Nanobody design against a phage tail terminator protein

The target is a phage tail terminator protein from Candidatus Accumulibacter.

Target sequence: MLGLEPLLRARLAEIPGLTGVYGAPDEVESGSARKVPPCLFVRWGGYHVIERAHGHKSVRVDSRWHVVLVLHNNLDPADGSPARADAATLLDAVLAKLLGWRPGSGYGPLALADEAKPPTYRAGVLRFPIAVTSQLVVSGS

Starting nanobody, numbered sequentially along the chain: QVQLQESGGGLVQPGGSLRLSCAASGSGFSNYILGWYRQPPGKQREWVATILISGQANYADSVKGRFAISRDNAKNTVYLQMNDLKPEDTAVYYCNAFQILGNSWGQGTQVTVSS

Computed backbone of the complex, before any changes:
Amino acid sequence: MLGLEPLLRARLAEIPGLTGVYGAPDEVESGSARKVPPCLFVRWGGYHVIERAHGHKSVRVDSRWHVVLVLHNNLDPADGSPARADAATLLDAVLAKLLGWRPGSGYGPLALADEAKPPTYRAGVLRFPIAVTSQLVVSGS
Amino acid sequence: QVQLQESGGGLVQPGGSLRLSCAASGSGFSNYILGWYRQPPGKQREWVATILISGQANYADSVKGRFAISRDNAKNTVYLQMNDLKPEDTAVYYCNAFQILGNSWGQGTQVTVSS
């Protein structure tokens, strides 16, 4: 299930304008302030079982992933529209890269999750969480 | 949709400086995220620097402190000032202009750092 992280990071690294795409340990250890925005953090959000088969030897899961866009909110008092345009541009680019994308390696196409979390703002930094899901089959021996 | 043309590349000795320019034609330049990328000989293209619509500039670790990106929206031009050049900076440098409906690249300009 966690094998999707490097695929997500590689896919998202194609977006122009990002300083980097990082995993959850980087975010926790260093905090968002230590990585220079604009950047993405990718973390696993758990799983939900969709279907069990073969006496529970085979399970289809919906694996949840959080992608958090982090920006400086450097509002020019005279014109805040450039910062909003940056956020809109980068956020839409994340969605364009992920929605319907097939990572391969047994991971199904990415879909937007049924979660709507608002952006948060702290100390001049905006955080935009996006949740996506990918289905996979997990098998026992 | 914008069209991009780089200039200012050339041969320079280690420790030298160059300034790359990228002129854009077309509309909407001020609404693009702008960047510089480079492709070293025999390697894949890599990110060098980005300047956001807001004017925030960001750099790859390998060039931080030596390179400076800037934009002039009145002249539809993005610049890369390259100082303290090293042999590993040898590459074709590409200008990029990005927004959701368009992703434009220049033809590239060669930078060679050799003694």
């Amino acid at each position: 299930m966690l094998g999707l992280e490097p695929l997500l990071r590689a896919r998202l690294a194609e977006i122009p304008g990002l300083t980097g795409v990082y995993g959850a340990p980087d975010e926790v250890e260093s905090g968002s302030a230590r990585k220079v925005p604009p950047c993405l953090f990718v973390r696993w959000g758990g799983y939900h079982v969709i279907e069990r088969a073969h006496g529970h030897k085979s399970v289809r899961v919906d694996s949840r992933w959080h992608v958090v866009l982090v920006l400086h909110n450097n509002l020019d008092p005279a014109d805040g529209s450039p910062a909003r345009a940056d956020a809109a541009t980068l956020l839409d680019a994340v969605l364009a890269k992920l929605l319907g994308w097939r990572p391969g390696s047994g991971y199904g196409p990415l879909a937007l999750a049924d979660e709507a979390k608002p952006p948060t703002y702290r100390a001049g930094v905006l955080r935009f969480p996006i949740a996506v899901t990918s289905q996979l089959v997990v098998s026992g021996s | 949709q914008v069209q991009l043309q780089e200039s200012g590349g050339g041969l320079v000795q280690p420790g030298g400086s160059l300034r790359l320019s990228c002129a854009a034609s077309g509309s909407g330049f001020s609404n693009y995220i702008l960047g510089w990328y480079r492709q070293p000989p025999g390697k894949q293209r890599e990110w060098v620097a980005t300047i956001l619509i807001s004017g925030q500039a960001n750099y790859a670790d390998s060039v931080k402190g030596r390179f400076a990106i800037s934009r002039d929206n009145a002249k539809n031009t993005v610049y890369l000032q390259m100082n303290d050049l090293k042999p590993e900076d040898t590459a074709v440098y590409y200008c990029n202009a990005f927004q959701i409906l368009g992703n434009s690249w220049g033809q590239g300009t060669q930078v060679t750092v050799s003694s």

Every structure and outcome here is a computed prediction, untested by experiment.

Q: What does I100G, in the nanobody's CDR3, do to the starting design?

A: The modelled interface improves. I100 packs against D92 on a target helix, whereas glycine only grazes target T89, D92 and A93, and the binder's L101 gains a contact with target A96. Removing a branched, greasy side chain from beside an acid may let the loop settle. This mutant becomes the incumbent, the best design so far.

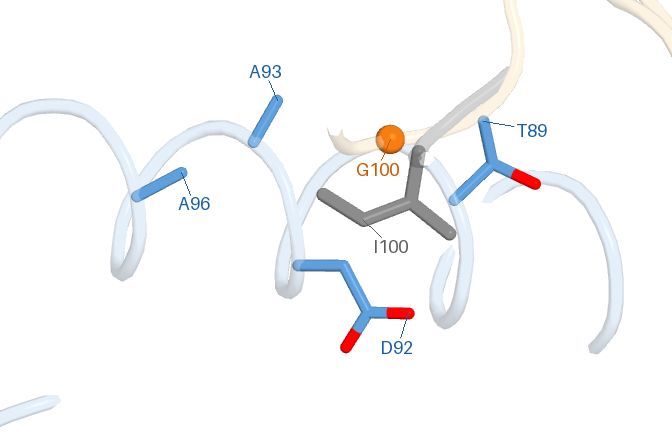
I100G near target T89, D92, A93 and A96, with the old side chain gray, the new one orange and target residues blue. Only one of the repeated predictions is pictured each time, with dashes for its possible hydrogen bonds; the discussion ignores those that don't recur across predictions.

Q: What about T50E in CDR2 together with F98Y in CDR3?

A: Computed binding drops sharply, and the mutant has no reliable placement on the target. In the incumbent, T50 rests against target G17, and F98 covers target I15, P16, T89 and A93, a largely nonpolar patch. Burying a charge near G17 could be costly, but the two changes are not tested separately.

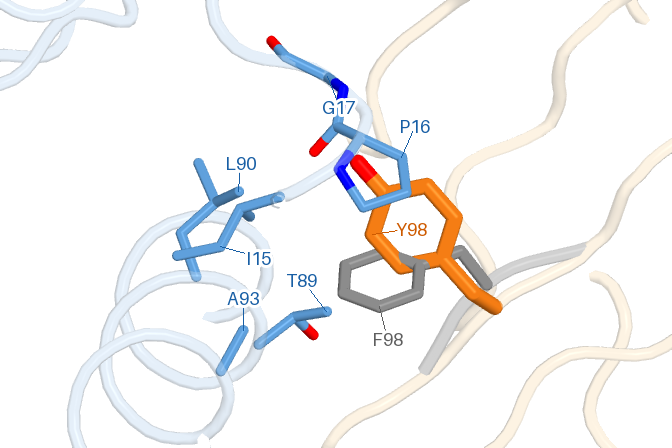
F98Y, overlaid on the earlier design's pose, with target I15, P16, T89 and A93.

Q: How does Q56E in CDR2 fare on its own?

A: The modelled interface is about as good as before. Q56 hydrogen-bonds to the backbone of target P37 and packs against L75. Glutamate cannot donate that bond, but it packs against target H72 and hydrogen-bonds there. One polar contact seems to replace another, and the incumbent stays.

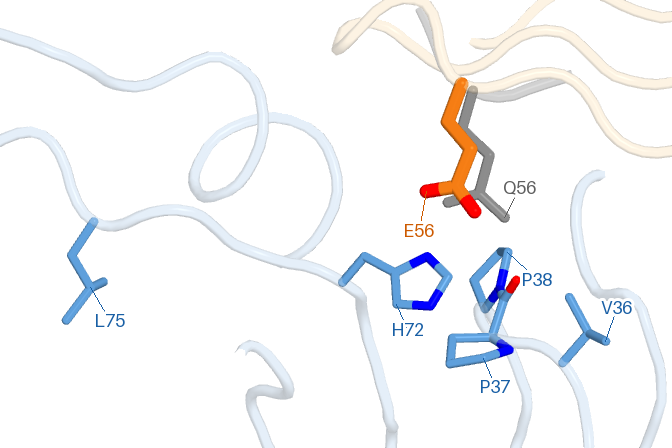
Q56E with target P37, H72 and L75.

Q: Suppose CDR2 takes L52R, I53T and Q56L at once?

A: The modelled interface deteriorates badly, leaving no dependable pose. L52 had fitted against target P38 and D86, while I53 lay along P82, A85 and D86 of the helix, its backbone hydrogen-bonded to D86. Arginine may be too long for that fit, threonine offers less nonpolar surface, and leucine cannot make Q56's hydrogen bond. Any of these could contribute.

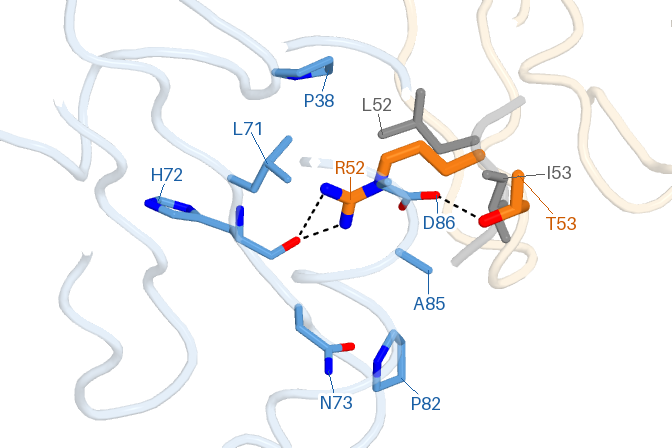
L52R and I53T with target P38, P82, A85 and D86.

Q: What happens with L52Y in CDR2, plus F98E and N103L in CDR3?

A: Computed binding falls steeply, and where the nanobody sits becomes uncertain. Tyrosine may crowd the space L52 fills beside target P38, and glutamate would bring a charge to the nonpolar patch under F98. N103 had only brushed target P16. The first two look likelier causes, though neither is isolated.

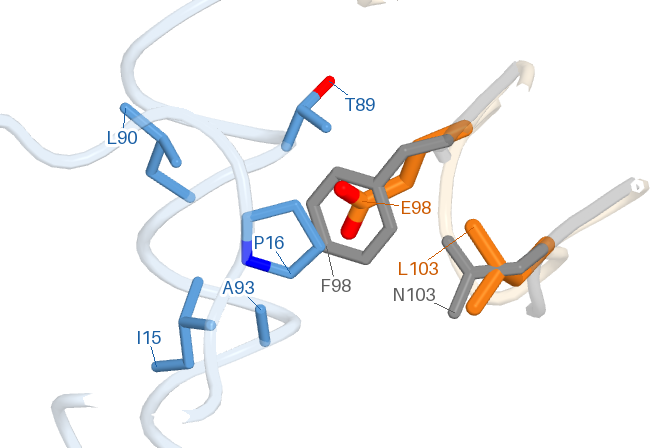
F98E and N103L, superimposed on the earlier design's pose, with target I15, P16, T89 and A93.

Q: And S54Y and N58R in CDR2, with G100R in CDR3?

A: The modelled interface is far worse, with no trustworthy pose. S54 had nestled against target P82 and hydrogen-bonded to D86 through both backbone and side chain, a geometry tyrosine is unlikely to reproduce. N58 had packed on target T19, and G100 had skimmed the helix. All three positions gain bulk, so the loss cannot be assigned to one.

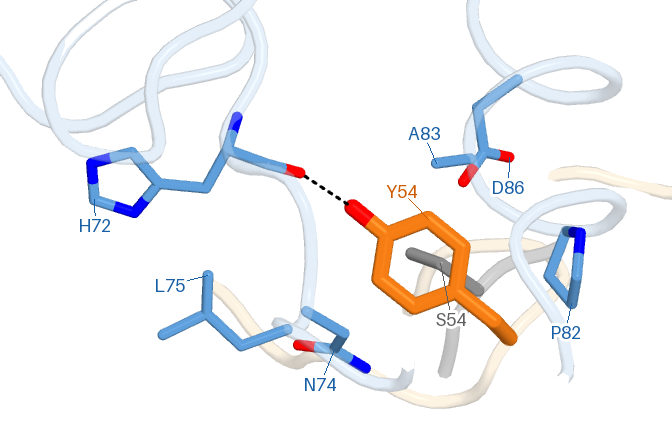
S54Y with target L75, P82 and D86.

Q: What follows from L52F and I53P, side by side in CDR2?

A: Computed binding goes down a long way, and the docking is unresolved. Proline lacks the backbone NH with which I53 can bond to target D86, and phenylalanine needs more room than leucine beside target P38. Either could unseat the loop.

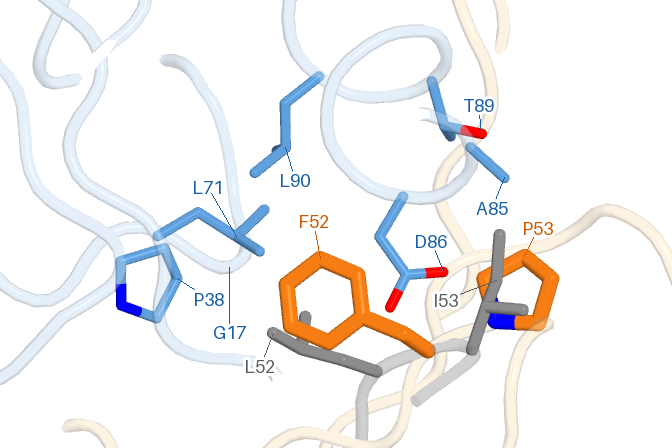
L52F and I53P with target P38, A85 and D86.

Q: What does the single CDR2 change S54D do?

A: The modelled interface deteriorates, and the pose is no longer reliable. Serine's hydroxyl can donate a hydrogen bond to target D86. Aspartate is only a little larger, but it gives up that donor and would set one negative charge beside another, a likely reason for the decline.

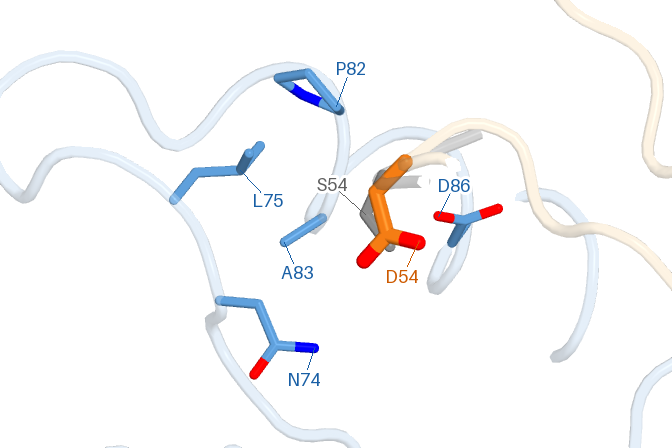
S54D with target P82, A83 and D86.

Q: Where do T50H and Q56M, both in CDR2, leave the design?

A: Computed binding hardly moves. H50 packs against target G17 as threonine does. M56 gives up the hydrogen bond to target P37 and the contact with L75, leaning on H72 instead. Both positions appear to allow some variety, and the incumbent is kept.

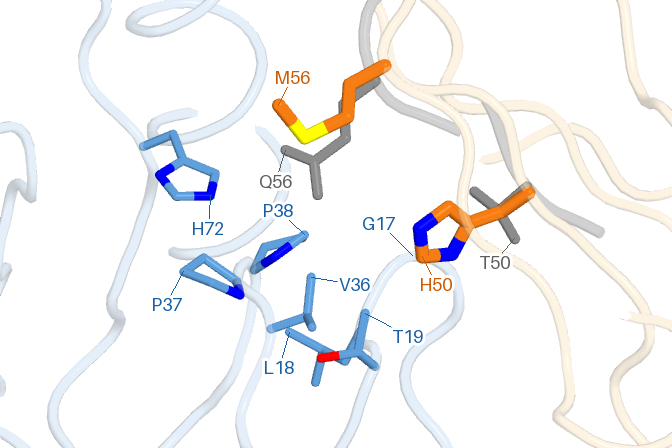
T50H and Q56M with target G17, P37 and H72.

Q: How about T50A with L52I, also in CDR2?

A: The modelled interface holds roughly steady. Alanine has little contact with target G17, but I52 reaches it while keeping leucine's contacts with target P38 and D86. An aliphatic side chain of the same size seems to suit position 52. Neither change is carried forward.

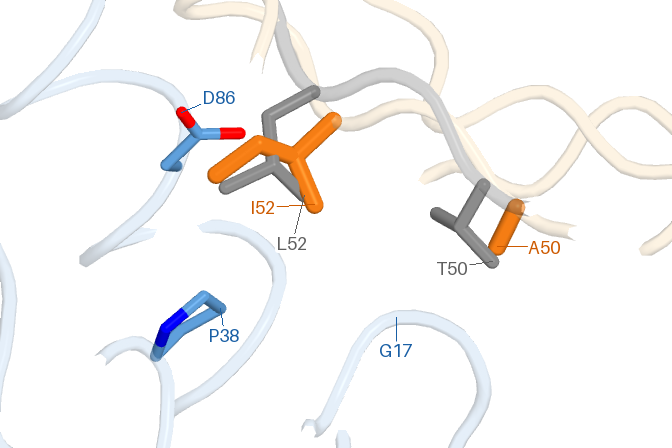
T50A and L52I with target G17, P38 and D86.

Q: What if that loop carries L52E and I53N?

A: Down goes computed binding, by a wide margin, and no convincing pose emerges. Two nonpolar side chains that packed against target P38, P82, A85 and D86 become polar, and E52 would bring its charge close to D86. Lost packing and repulsion are both plausible.

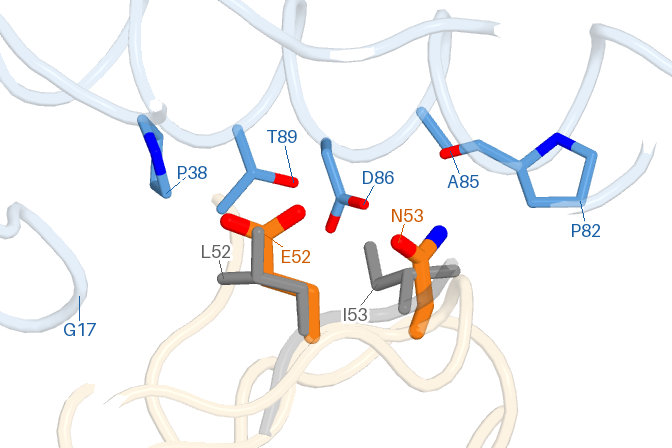
L52E and I53N, laid onto the earlier design's pose, with target P38, P82, A85 and D86.

Q: What comes of one change in each CDR: N31H, I53H and Q99L?

A: The modelled interface deteriorates. Positions 31 and 99 just graze target T89, before and after. H53 keeps the backbone bond to target D86 and the contact with A85, but no longer packs on P82 or D86. That poorer fit is the likeliest cause, although the other changes may play a part.

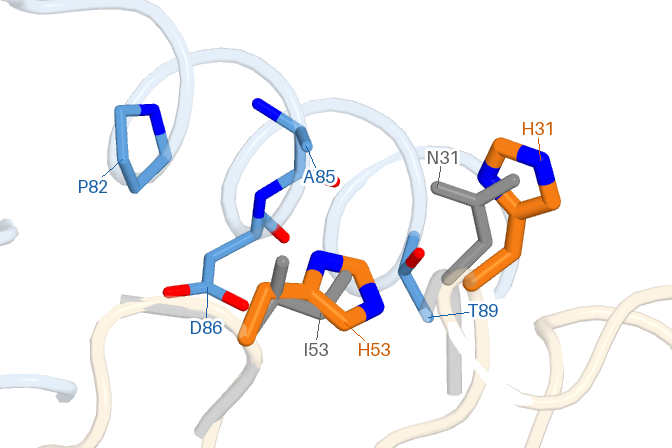
N31H and I53H with target P82, A85, D86 and T89.

Q: How does F98Y do when paired with L101A in CDR3?

A: Computed binding is essentially unchanged, so the incumbent stands. Y98 covers target I15, P16, T89 and A93 just as phenylalanine does, while A101 retains only a faint contact with target A96. Since tyrosine is tolerated here, T50E becomes the stronger suspect in the earlier pairing with F98Y.

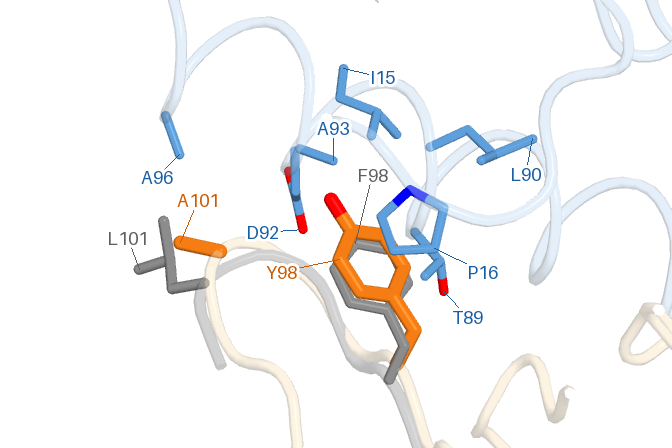
F98Y and L101A with target I15, P16, T89, A93 and A96.

Q: What is the effect of F98L with G100R in CDR3?

A: Computed binding goes up. Where glycine only skimmed the helix, R100 lies along target A88, T89 and D92 and forms a salt bridge with D92. The smaller L98 keeps target P16 and T89 but loses I15 and A93. The binder's I33 picks up target D86 and its N96 picks up P16, while L101 leaves target A96.

The salt bridge is an attractive explanation, but the credit belongs to the pair. G100R evidently can be accommodated, which shifts suspicion for its earlier setback toward S54Y and N58R. This mutant is the new incumbent.

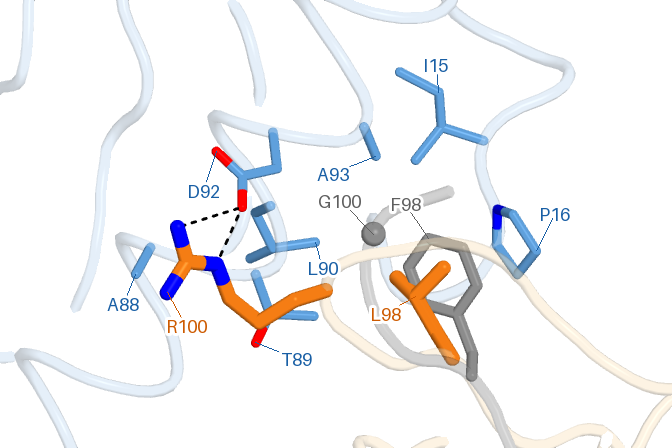
F98L and G100R with target P16, A88, T89 and D92.

Q: What do Q56E and N58V in CDR2 do alongside Q99G in CDR3?

A: The modelled interface improves. In the incumbent, Q56 and N58 both hydrogen-bond to the backbone of target P37. E56 bonds instead to target H72, which glutamine only packed against, and V58 keeps target T19 while adding P38. The binder's T50 gains a hydrogen bond to the backbone of target G17, and G99, like Q99, scarcely meets target T89.

Q56E alone made little difference on an earlier incumbent, so valine's nonpolar fit may matter more, but no mutant isolates it. All three changes pass into the new incumbent.

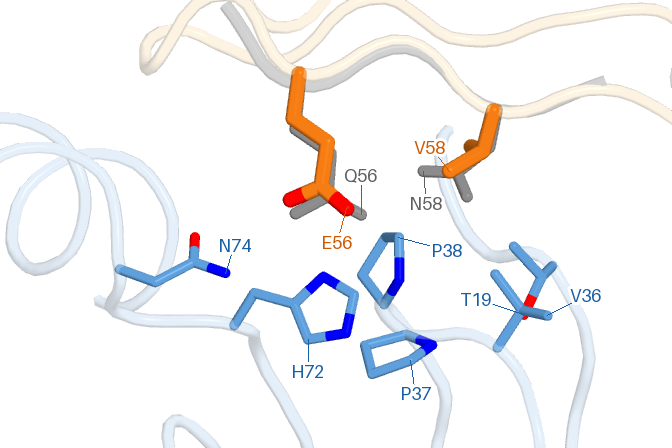
Q56E and N58V with target T19, P37, P38 and H72.

Q: What does N31L in CDR1 bring?

A: Computed binding stays about level. Leucine, like asparagine, makes only glancing contact with target T89, so the extra nonpolar surface probably has nothing to cover. The incumbent keeps N31.

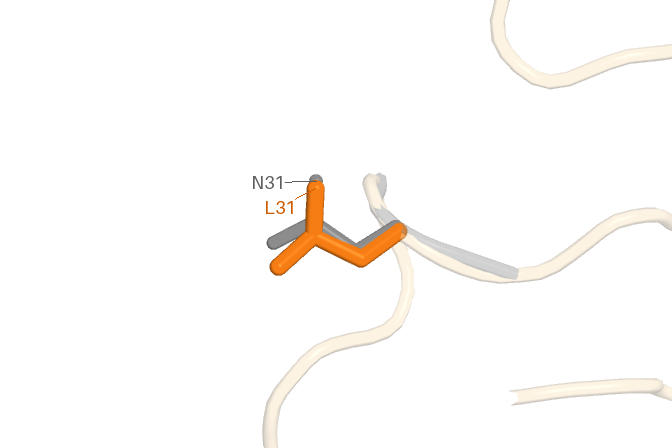
N31L, with no target residue near enough to be drawn.

Q: And V58L in CDR2?

A: The modelled interface deteriorates. Leucine packs against target T19 and P38 as valine does, but the binder's T50 loses its hydrogen bond to the backbone of target G17. The longer side chain may nudge the neighbouring strand out of position. V58 stays.

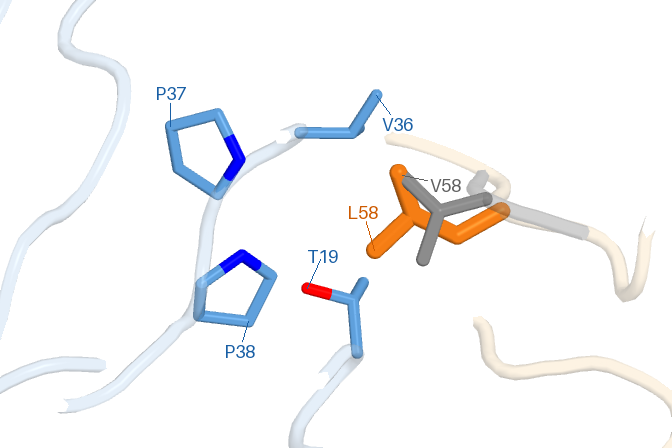
V58L with target T19, V36, P37 and P38.

The best design overall carries Q56E, N58V, F98L, Q99G and I100R, the last reached by way of glycine. Its computed binding is far above that of the start, and its interface is modelled with confidence.

Final sequence: QVQLQESGGGLVQPGGSLRLSCAASGSGFSNYILGWYRQPPGKQREWVATILISGEAVYADSVKGRFAISRDNAKNTVYLQMNDLKPEDTAVYYCNALGRLGNSWGQGTQVTVSS

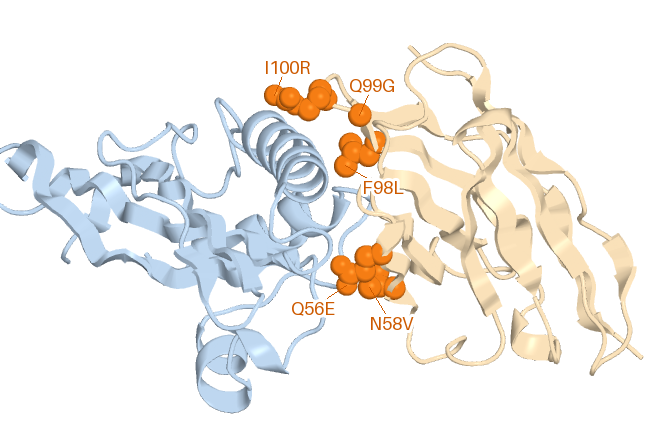
The whole final complex, with the target pale blue, the binder pale orange and side chains that differ from the start as orange spheres.

So what does this target want from a binder? The predictions favor a CDR2 fitted closely around target D86: leucine or isoleucine at 52, isoleucine at 53 with its backbone NH free, and serine at 54 as a small hydrogen-bond donor. The binder's I33 packs on the same helix. Farther along it, the favored design sets arginine at 100 against target D92, and a nonpolar side chain at 98 against target P16, T89 and A93. That is leucine in the final design, though aromatic rings also fit in earlier ones.

On the target's loops, the predictions prefer valine to leucine at binder position 58, against T19 and P38. The binder's T50 and framework Y37 hydrogen-bond to the backbone of target G17, and framework W47 packs on target T19. Position 56 accepts glutamine, glutamate or methionine near target H72, and position 31 seems to matter little.

The clearest thing to avoid is an acid at binder position 54, beside target D86. The predictions also disfavor mutants with charged or aromatic residues at 52, proline or polar residues at 53, tyrosine at 54, or glutamate at 50 or 98, though each of those is seen only in combination with other changes.